Student: The target is a dodecin domain-containing protein from Roseobacteraceae: MSMLKVIEVLAESDKSFDDAAQNAVTQASASVRNVKSVYIKEMNAAVENGRITSYRVNAKVSFLLDNQSAG

The starting nanobody, numbered sequentially along its chain, is: QVQLVESGGGLVQAGGSLRLSCAASGRTSSIDTMAWFRQAPGKEREFVAAVNRGGSTNYADSVKGRFTISRDNAKNTVFLQMNSLKPEDTAVYYCAAFSFRRVAGGLSVHSYWGQGTQVTVSS

Predicted starting complex, target first:
Amino acid sequence: MSMLKVIEVLAESDKSFDDAAQNAVTQASASVRNVKSVYIKEMNAAVENGRITSYRVNAKVSFLLDNQSAG
Amino acid sequence: QVQLVESGGGLVQAGGSLRLSCAASGRTSSIDTMAWFRQAPGKEREFVAAVNRGGSTNYADSVKGRFTISRDNAKNTVFLQMNSLKPEDTAVYYCAAFSFRRVAGGLSVHSYWGQGTQVTVSS
Repeated sequence: MSMLKVIEVLAESDKSFDDAAQNAVTQASASVRNVKSVYIKEMNAAVENGRITSYRVNAKVSFLLDNQSAG
Repeated sequence: QVQLVESGGGLVQAGGSLRLSCAASGRTSSIDTMAWFRQAPGKEREFVAAVNRGGSTNYADSVKGRFTISRDNAKNTVFLQMNSLKPEDTAVYYCAAFSFRRVAGGLSVHSYWGQGTQVTVSS
């Protein structure tokens, strides 16, 4: 039986919130192998001169626990 | 299912260049993001570079300006051009692919990993 764990990740993009969520997954995948989902806890954007300059997500990334033998 | 096969690793002198390739096969139309990670002996795996749907790229700080990720969607292949290589870049390099599906509150994810290719940079 596999167990899911959750880690919280802050990620950003200069393109979109969807892109930022994708970045959260790749960032988390350095530490965990079997990412299964990302839940978006918060979204916010940096604004300068009336324009969005950065899209940020605070995301909960769920993953399966690794076995010791996983490569 | 998606299978990933890396190639292009080898032994190179410091300051040299290598180009890694990763070919995807199977249900490749579902792939959104392709990425490279690396792991040196006795160290934790680290993110190297990614290219998202639509072409957006991200790099680890340690490789910015030296490595370039690119993608040939027609051949379902991702490349990592590695220039100005340093002994610290010595590692097994892994290709990864991610498929995303929008669900309530976020994304469902399928992850695929290659077997890795060794890069050794001698001083």

Tutor: Every structure and effect discussed here is computed rather than measured, and real binding may differ.

Student: The first design makes Asn52Ser, Asn58Ile, Gly105Arg and Ser108Asn in the nanobody. In CDR2, Asn52 hydrogen-bonds to target Asp19 and Asn23, and Asn58 to Asn23. In CDR3, Gly105 pairs backbones with target Ile40, while Ser108 grazes Lys36 and Ser37. What happens?

Tutor: It ranks far lower than the start, with no reliable placement on the target. Losing the asparagines' hydrogen bonds may matter, but the substitutions cannot be judged separately.

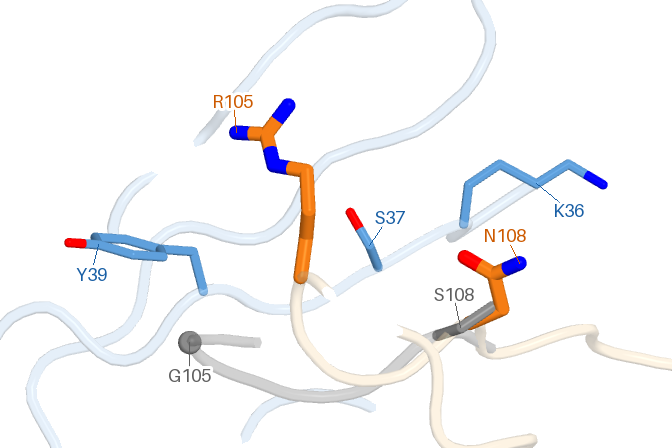
Gly105Arg and Ser108Asn near target Lys36, Ser37 and Tyr39, with old side chains gray, new ones orange and target residues blue. Here and below, any dashes link polar atoms that lie close in one sampled model; some don't hold up in repeat predictions, and the text doesn't count them.

Student: What about Asn52Gly, Phe100Asp, Gly105Pro and Ser108Asn? CDR3's Phe100 rests against Gln22 and Val25 on the target's helix.

Tutor: Predicted binding is much weaker, and the arrangement is uncertain. Aspartate probably suits Val25 poorly, and proline lacks the backbone NH that pairing with Ile40 may need.

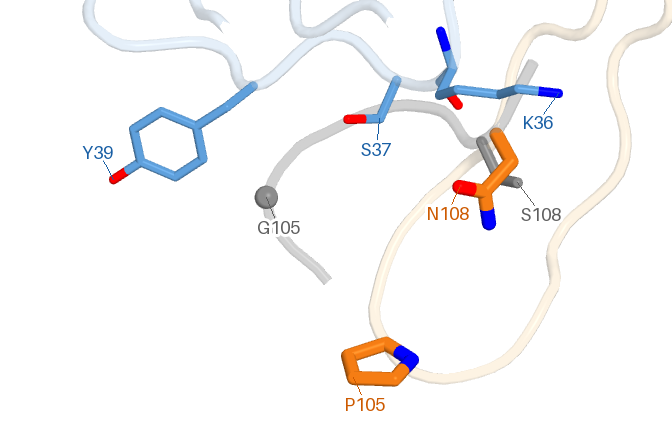
Gly105Pro and Ser108Asn with target Lys36, Ser37 and Tyr39.

Student: Next come Asn52Ser, Asn58Lys, Val109Ile and Ser111Asp. In CDR3, Val109 nestles among target Val25, Val35, Lys36 and Ser37, pairing backbones with Lys36. Ser111 hydrogen-bonds to Val35's backbone.

Tutor: This ranks far below the start and has no dependable binding geometry. Both loops change, so the cause is unclear.

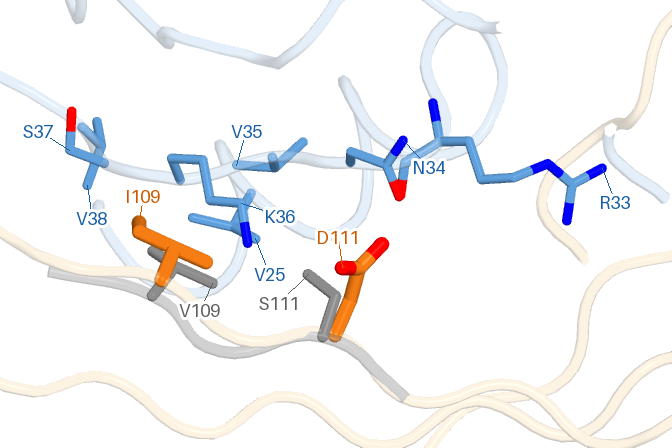
Val109Ile and Ser111Asp beside target Val25 and Arg33 through Val38.

Student: And Phe100Val with Arg102Asn? Phe100 covers target Gln22 and Val25, and CDR3's Arg102 forms a salt bridge with target Asp18.

Tutor: The ranking drops sharply, and no clear complex emerges. Valine offers less surface and asparagine no charge, so both contacts plausibly suffer.

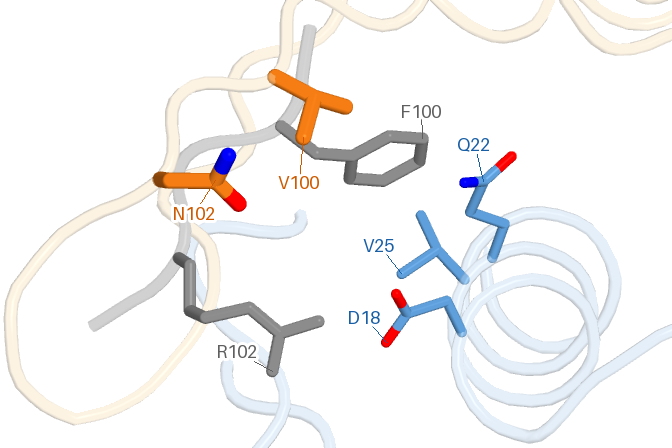
Phe100Val and Arg102Asn with target Asp18, Gln22 and Val25.

Student: Suppose Asn58Gly accompanies Arg102Lys, changing the partners of target Asn23 and Asp18.

Tutor: Much weaker binding is predicted, without a trustworthy placement. Lysine keeps the charge but may lack arginine's reach and geometry. Removing Asn58's side chain could also be responsible.

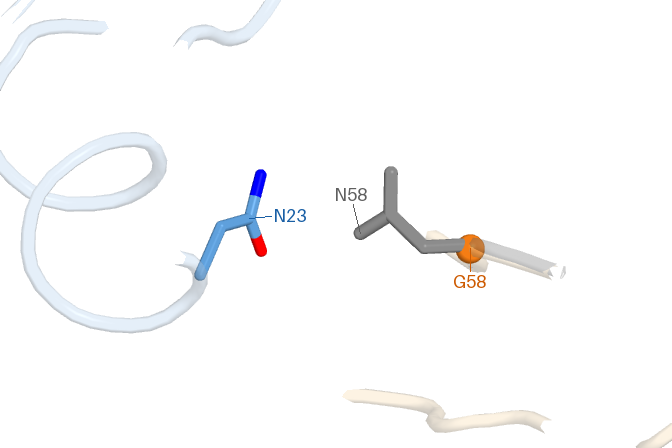
Asn58Gly beside target Asn23.

Student: How about Ser56Thr and Phe100Thr? CDR2's Ser56 hydrogen-bonds to target Asp19, and Phe100 lies on the helix.

Tutor: They rank far lower, leaving the interface unresolved. Threonine preserves serine's hydroxyl, so I suspect the lost ring at 100 more, though nothing isolates it.

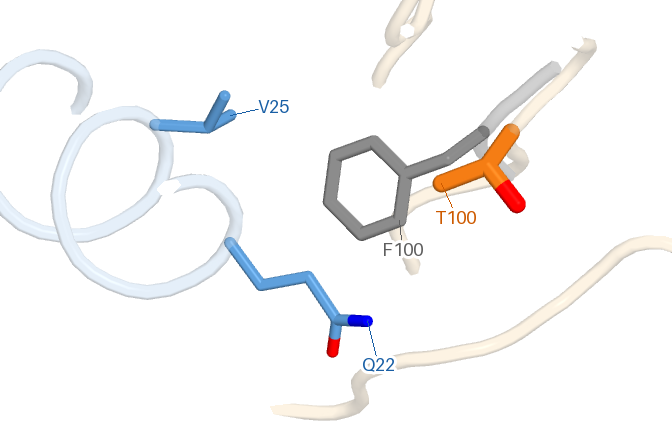
Phe100Thr near target Gln22 and Val25.

Student: Then Arg102Ala and Leu107Thr? Arg102 bridges to target Asp18. CDR3's Leu107 touches target Ala21 and Val38 and pairs backbones with Val38.

Tutor: Predicted binding weakens greatly, with no settled position for the nanobody. Alanine cannot form the salt bridge, and threonine probably covers that hydrophobic patch poorly.

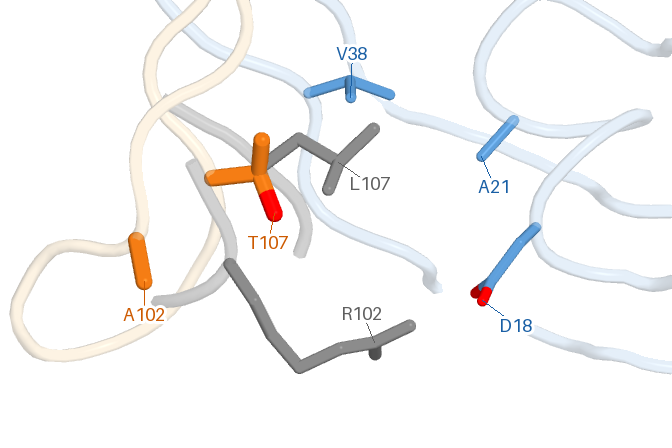
Leu107Thr and Arg102Ala with target Asp18, Ala21 and Val38.

Student: What of Leu107Phe with Ser108Gly? Leu107 sits against target Ala21 and Val38, while Ser108 has little contact.

Tutor: The design falls far below the start, and its placement is doubtful. A rigid ring may not fit there, or glycine may loosen the stretch that pairs with the target's strand.

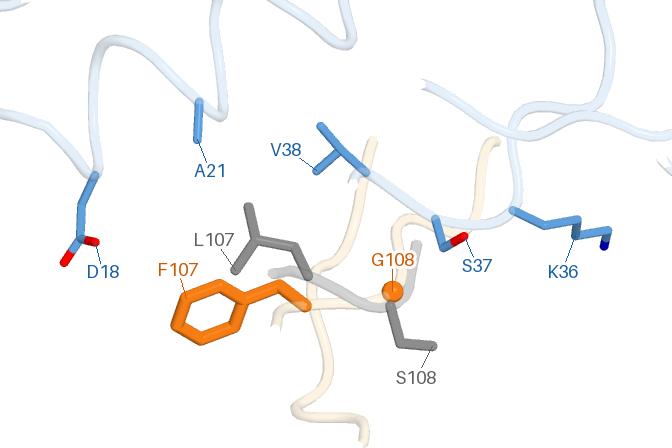
Leu107Phe and Ser108Gly near target Asp18, Ala21 and Lys36 through Val38.

Student: Now Ala50Leu and Ser108Thr. CDR2's Ala50 lies against target Thr26, and Ser108 skims Lys36 and Ser37.

Tutor: The pair ranks much lower, with no convincing complex. Leucine might crowd the helix at Thr26.

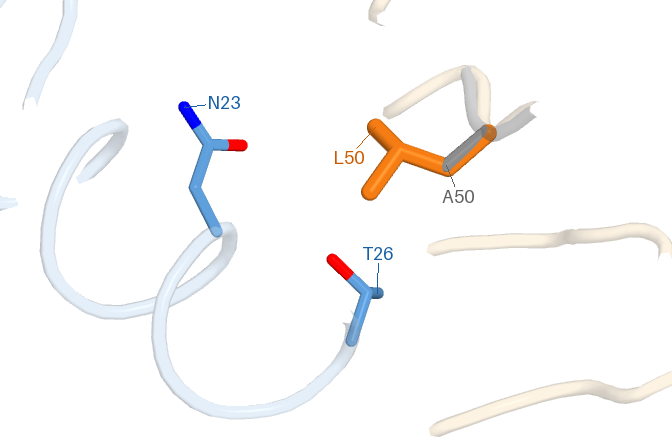
Ala50Leu beside target Asn23 and Thr26.

Student: What do Thr33Asn and Val109Ala do? CDR1's Thr33 hydrogen-bonds to target Gln22, and Val109 sits between the target's helix and strand.

Tutor: They give far weaker predicted binding and an uncertain interface. Alanine may leave a gap by Val25 and Val35, though Asn33 could contribute too.

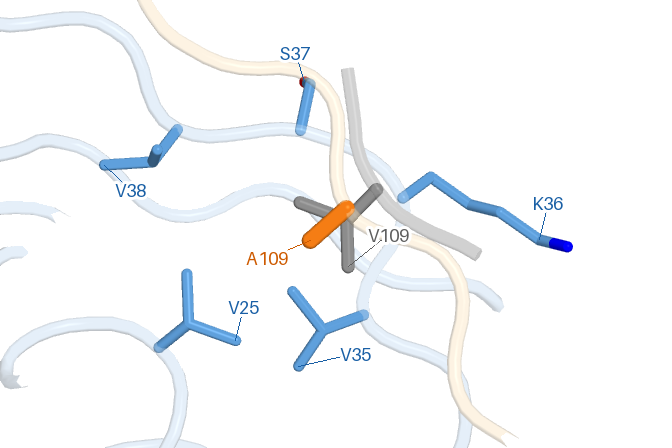
Val109Ala with target Val25 and Val35 through Val38.

Student: And Arg102Leu with Ser111Asp, replacing the partners of target Asp18 and Val35's backbone?

Tutor: The ranking is far lower and the geometry unreliable. Every design replacing Arg102 so far has dropped, which suggests its salt bridge matters, although another substitution always came along.

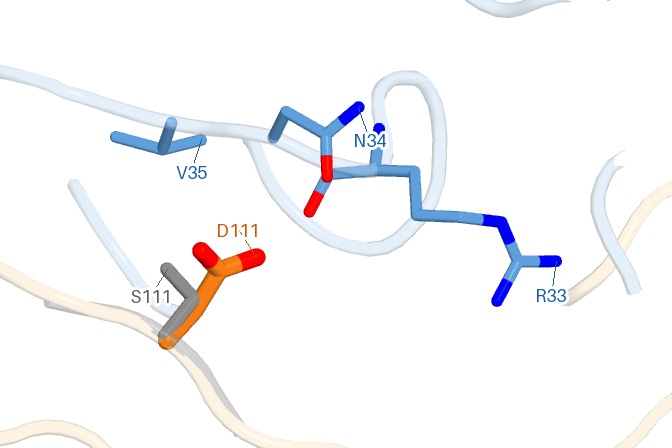
Ser111Asp near target Arg33, Asn34 and Val35.

Student: Next are Thr33Arg and Ser108Glu. Thr33 bonds to target Gln22, while Ser108 only brushes Lys36 and Ser37.

Tutor: Predicted binding is much stronger, making this the best design so far, and both substitutions carry forward. The nanobody's Arg33 forms a salt bridge with target Asp19, lies along Gln22, and hydrogen-bonds to Gln22's backbone, Asn23 and Thr26. Ala50's contact with Thr26 and Ser56's bond to Asp19 disappear. Glu108 remains marginal, so arginine's long, charged side chain probably explains the gain, though it is not tested alone.

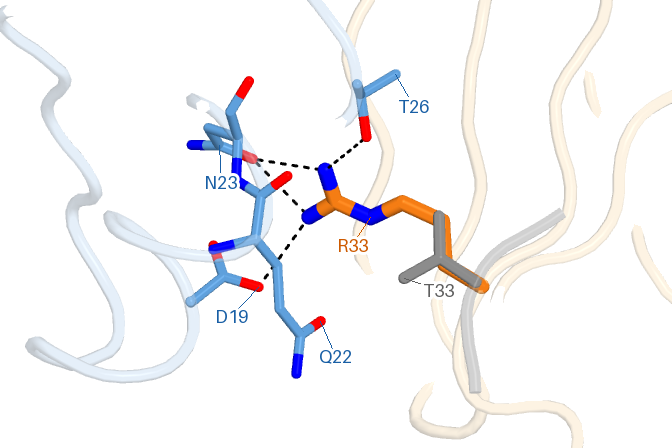
Thr33Arg with target Asp19, Gln22, Asn23 and Thr26.

Student: From there, what about Arg33Ser and Ser56Glu? The nanobody's Arg33 holds that polar network, and Ser56 now touches target Lys15.

Tutor: This ranks far below the best design so far, with no secure placement. Serine is uncharged and probably too short to sustain the network.

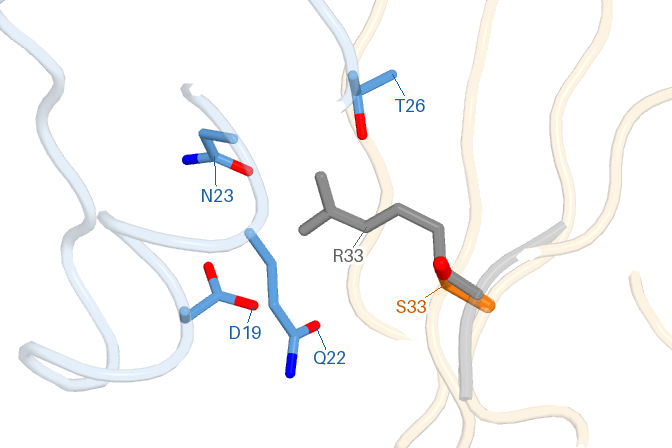
Arg33Ser near target Asp19, Gln22, Asn23 and Thr26.

Student: Consider Ala50Pro, Phe98Leu, Ala104Leu and Leu107Arg. Ala50 and CDR3's Ala104 have no consistent contact. Phe98, also in CDR3, meets target Val25 and Ser29, and Leu107 meets Ala21 and Val38.

Tutor: Binding is predicted to be far weaker, and the complex is poorly defined. Charge on a hydrophobic patch, a lost ring or a proline-distorted backbone could each contribute.

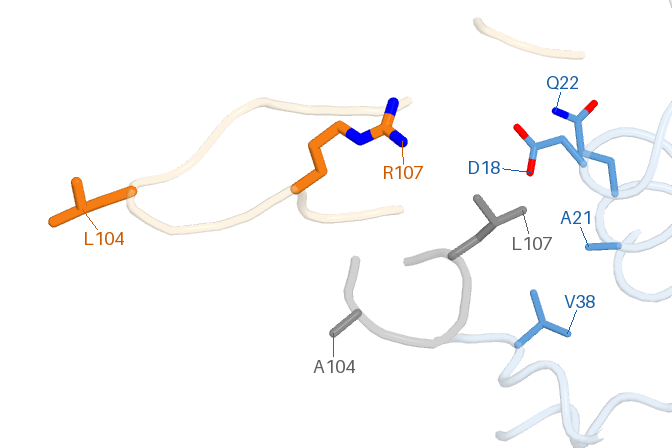
Leu107Arg and Ala104Leu with target Asp18, Ala21, Gln22 and Val38.

Student: And Arg33Glu with Asn58Ser? The nanobody's Arg33 bridges to target Asp19, while Asn58 now scarcely reaches Asn23.

Tutor: They rank much lower, and the placement is unreliable. Glutamate likely repels Asp19, consistent with a preference for positive charge at 33.

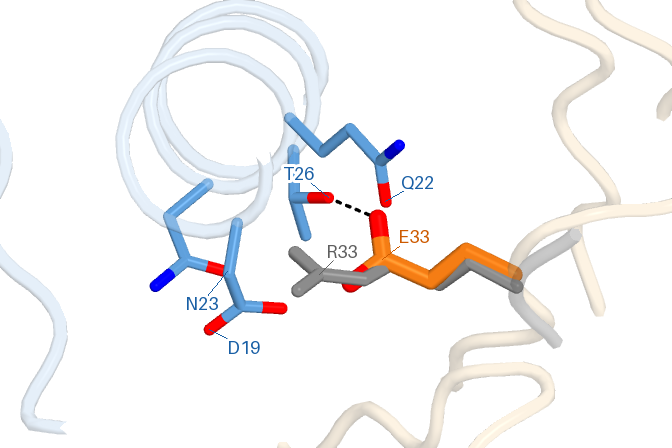
Arg33Glu beside target Asp19, Gln22, Asn23 and Thr26.

Student: What about Ala50Arg and Leu107Ala? Ala50 has no lasting contact, and Leu107 covers target Ala21 and Val38.

Tutor: A steep fall in ranking follows, with no credible arrangement. Arginine may be too bulky at 50, and alanine too small at 107.

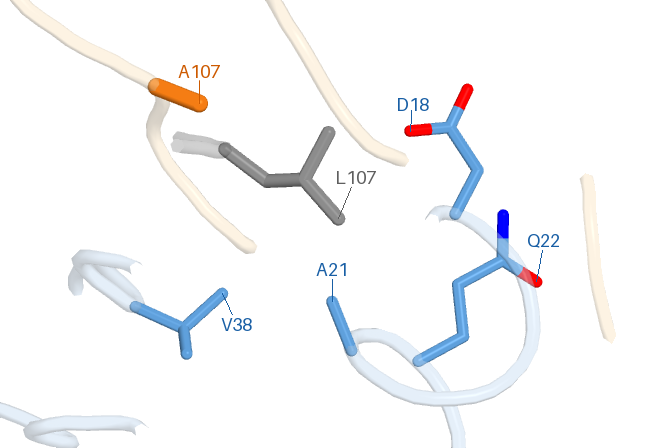
Leu107Ala with target Asp18, Ala21, Gln22 and Val38.

Student: Then His110Asp and Ser111Asp? CDR3's His110 makes no regular contact, and Ser111 now hydrogen-bonds to the backbone of the target's Arg33.

Tutor: This ranks higher and becomes the best design so far, keeping both substitutions. Asp111 rests against target Asn34 and hydrogen-bonds to its backbone, while Asp110 grazes Val35 and Lys36. Framework Arg45 gains a bond to target Val32's backbone, and Leu107 reaches Gln22. Negative charge may suit a loop flanked by the target's Arg33 and Lys36. The earlier drops involving Ser111Asp may therefore reflect its companions or the different background.

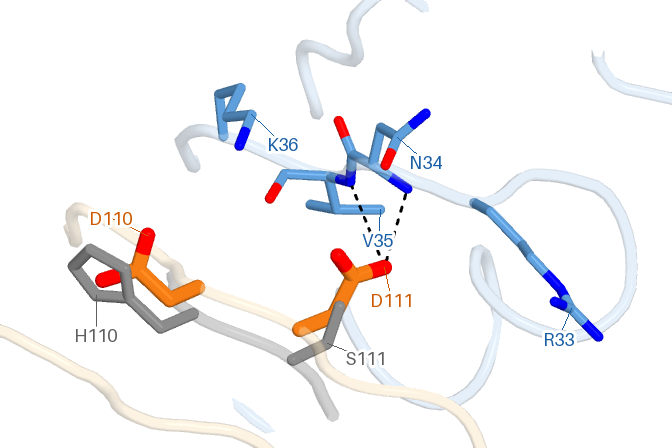
Ser111Asp and His110Asp with target Arg33 through Lys36.

Student: How do Ser56Glu and Gly105Phe fare? Ser56 touches target Lys15, and Gly105 pairs backbones with Ile40.

Tutor: Predicted binding is essentially unchanged, so neither is kept. Glu56 touches Lys15 without forming a salt bridge. Phe105 preserves the backbone bond and adds contact with target Tyr39, yet the pair brings no clear gain, which the contacts don't explain. Ser56Glu's tolerance here does point to Arg33Ser as the likely cause of their earlier joint drop.

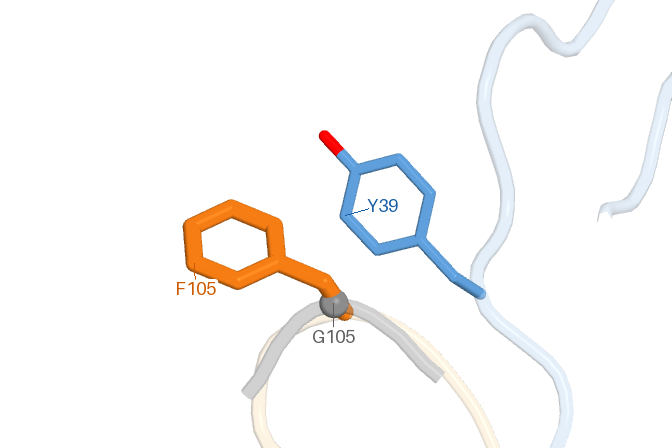
Gly105Phe beside target Tyr39.

Student: What about Asn58Val, Phe98Tyr, Leu107Met and Asp110Thr? Asn58 skims target Asn23, and Phe98 meets Val25 and Ser29. Leu107 touches Ala21 and Gln22 and pairs with Val38, while Asp110 brushes Val35 and Lys36.

Tutor: Stronger binding is predicted, and all the substitutions are kept. Tyr98 lies on target Val25 and Thr26 and hydrogen-bonds to Ser29. Met107 contacts Asp18, Gln22 and Val38, retaining the backbone pairing. Val58 and Thr110 hardly engage the target. Tyrosine's hydroxyl and methionine's flexible reach are plausible contributors, but their effects cannot be separated.

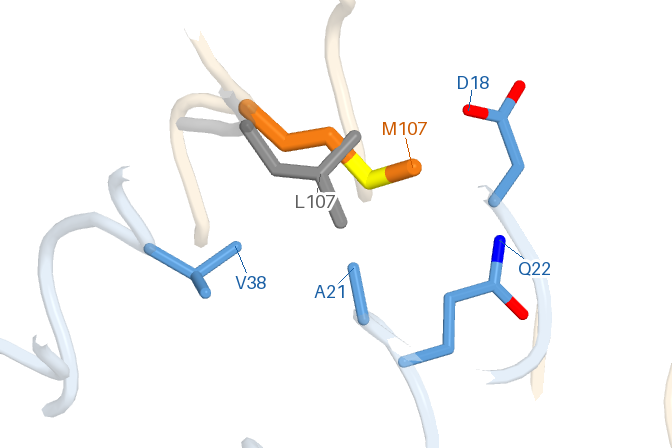
Leu107Met with target Asp18, Ala21, Gln22 and Val38.

Student: Which design is best overall?

Tutor: That last one, which ranks far above the start and has a confidently predicted interface: QVQLVESGGGLVQAGGSLRLSCAASGRTSSIDRMAWFRQAPGKEREFVAAVNRGGSTVYADSVKGRFTISRDNAKNTVFLQMNSLKPEDTAVYYCAAYSFRRVAGGMEVTDYWGQGTQVTVSS

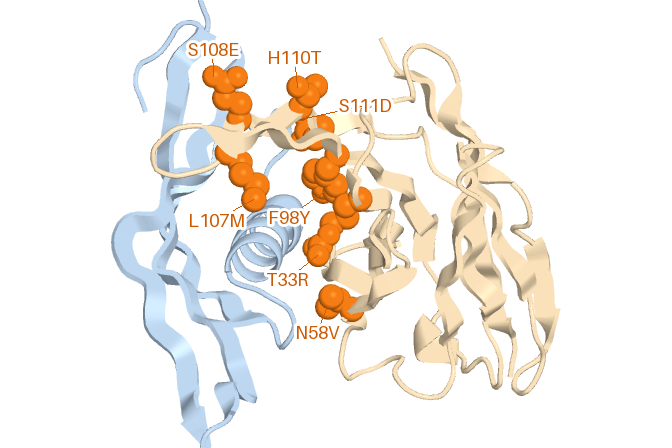
The final complex, with the target pale blue, the nanobody pale orange and side chains differing from the start as orange spheres.

Student: So what does this target want from a binder?

Tutor: The predictions favor gripping its helix and neighboring strand together. On the helix, they favor arginines at nanobody positions 33 and 102, facing target Asp19 and Asp18, with Asn52 hydrogen-bonding nearby. Aromatic Tyr98 and Phe100 cover the area around target Val25, while framework Phe37, Phe47 and Trp113 add packing around Thr26 and Ser29.

Along the strand, nanobody positions 105, 107 and 109 pair backbones with target Ile40, Val38 and Lys36. The favored side chains are methionine or leucine at 107 and valine at 109, with Asp111 bonding to the backbone of target Asn34 and Val35. Positions 56, 58, 108 and 110 seem less demanding.

The predictions argue against shortening or reversing the charge of Arg33, replacing Arg102 or Phe100, enlarging Ala50, putting proline at 105, or using small, charged or aromatic residues at 107. Every substitution came with others, so these preferences remain inferences.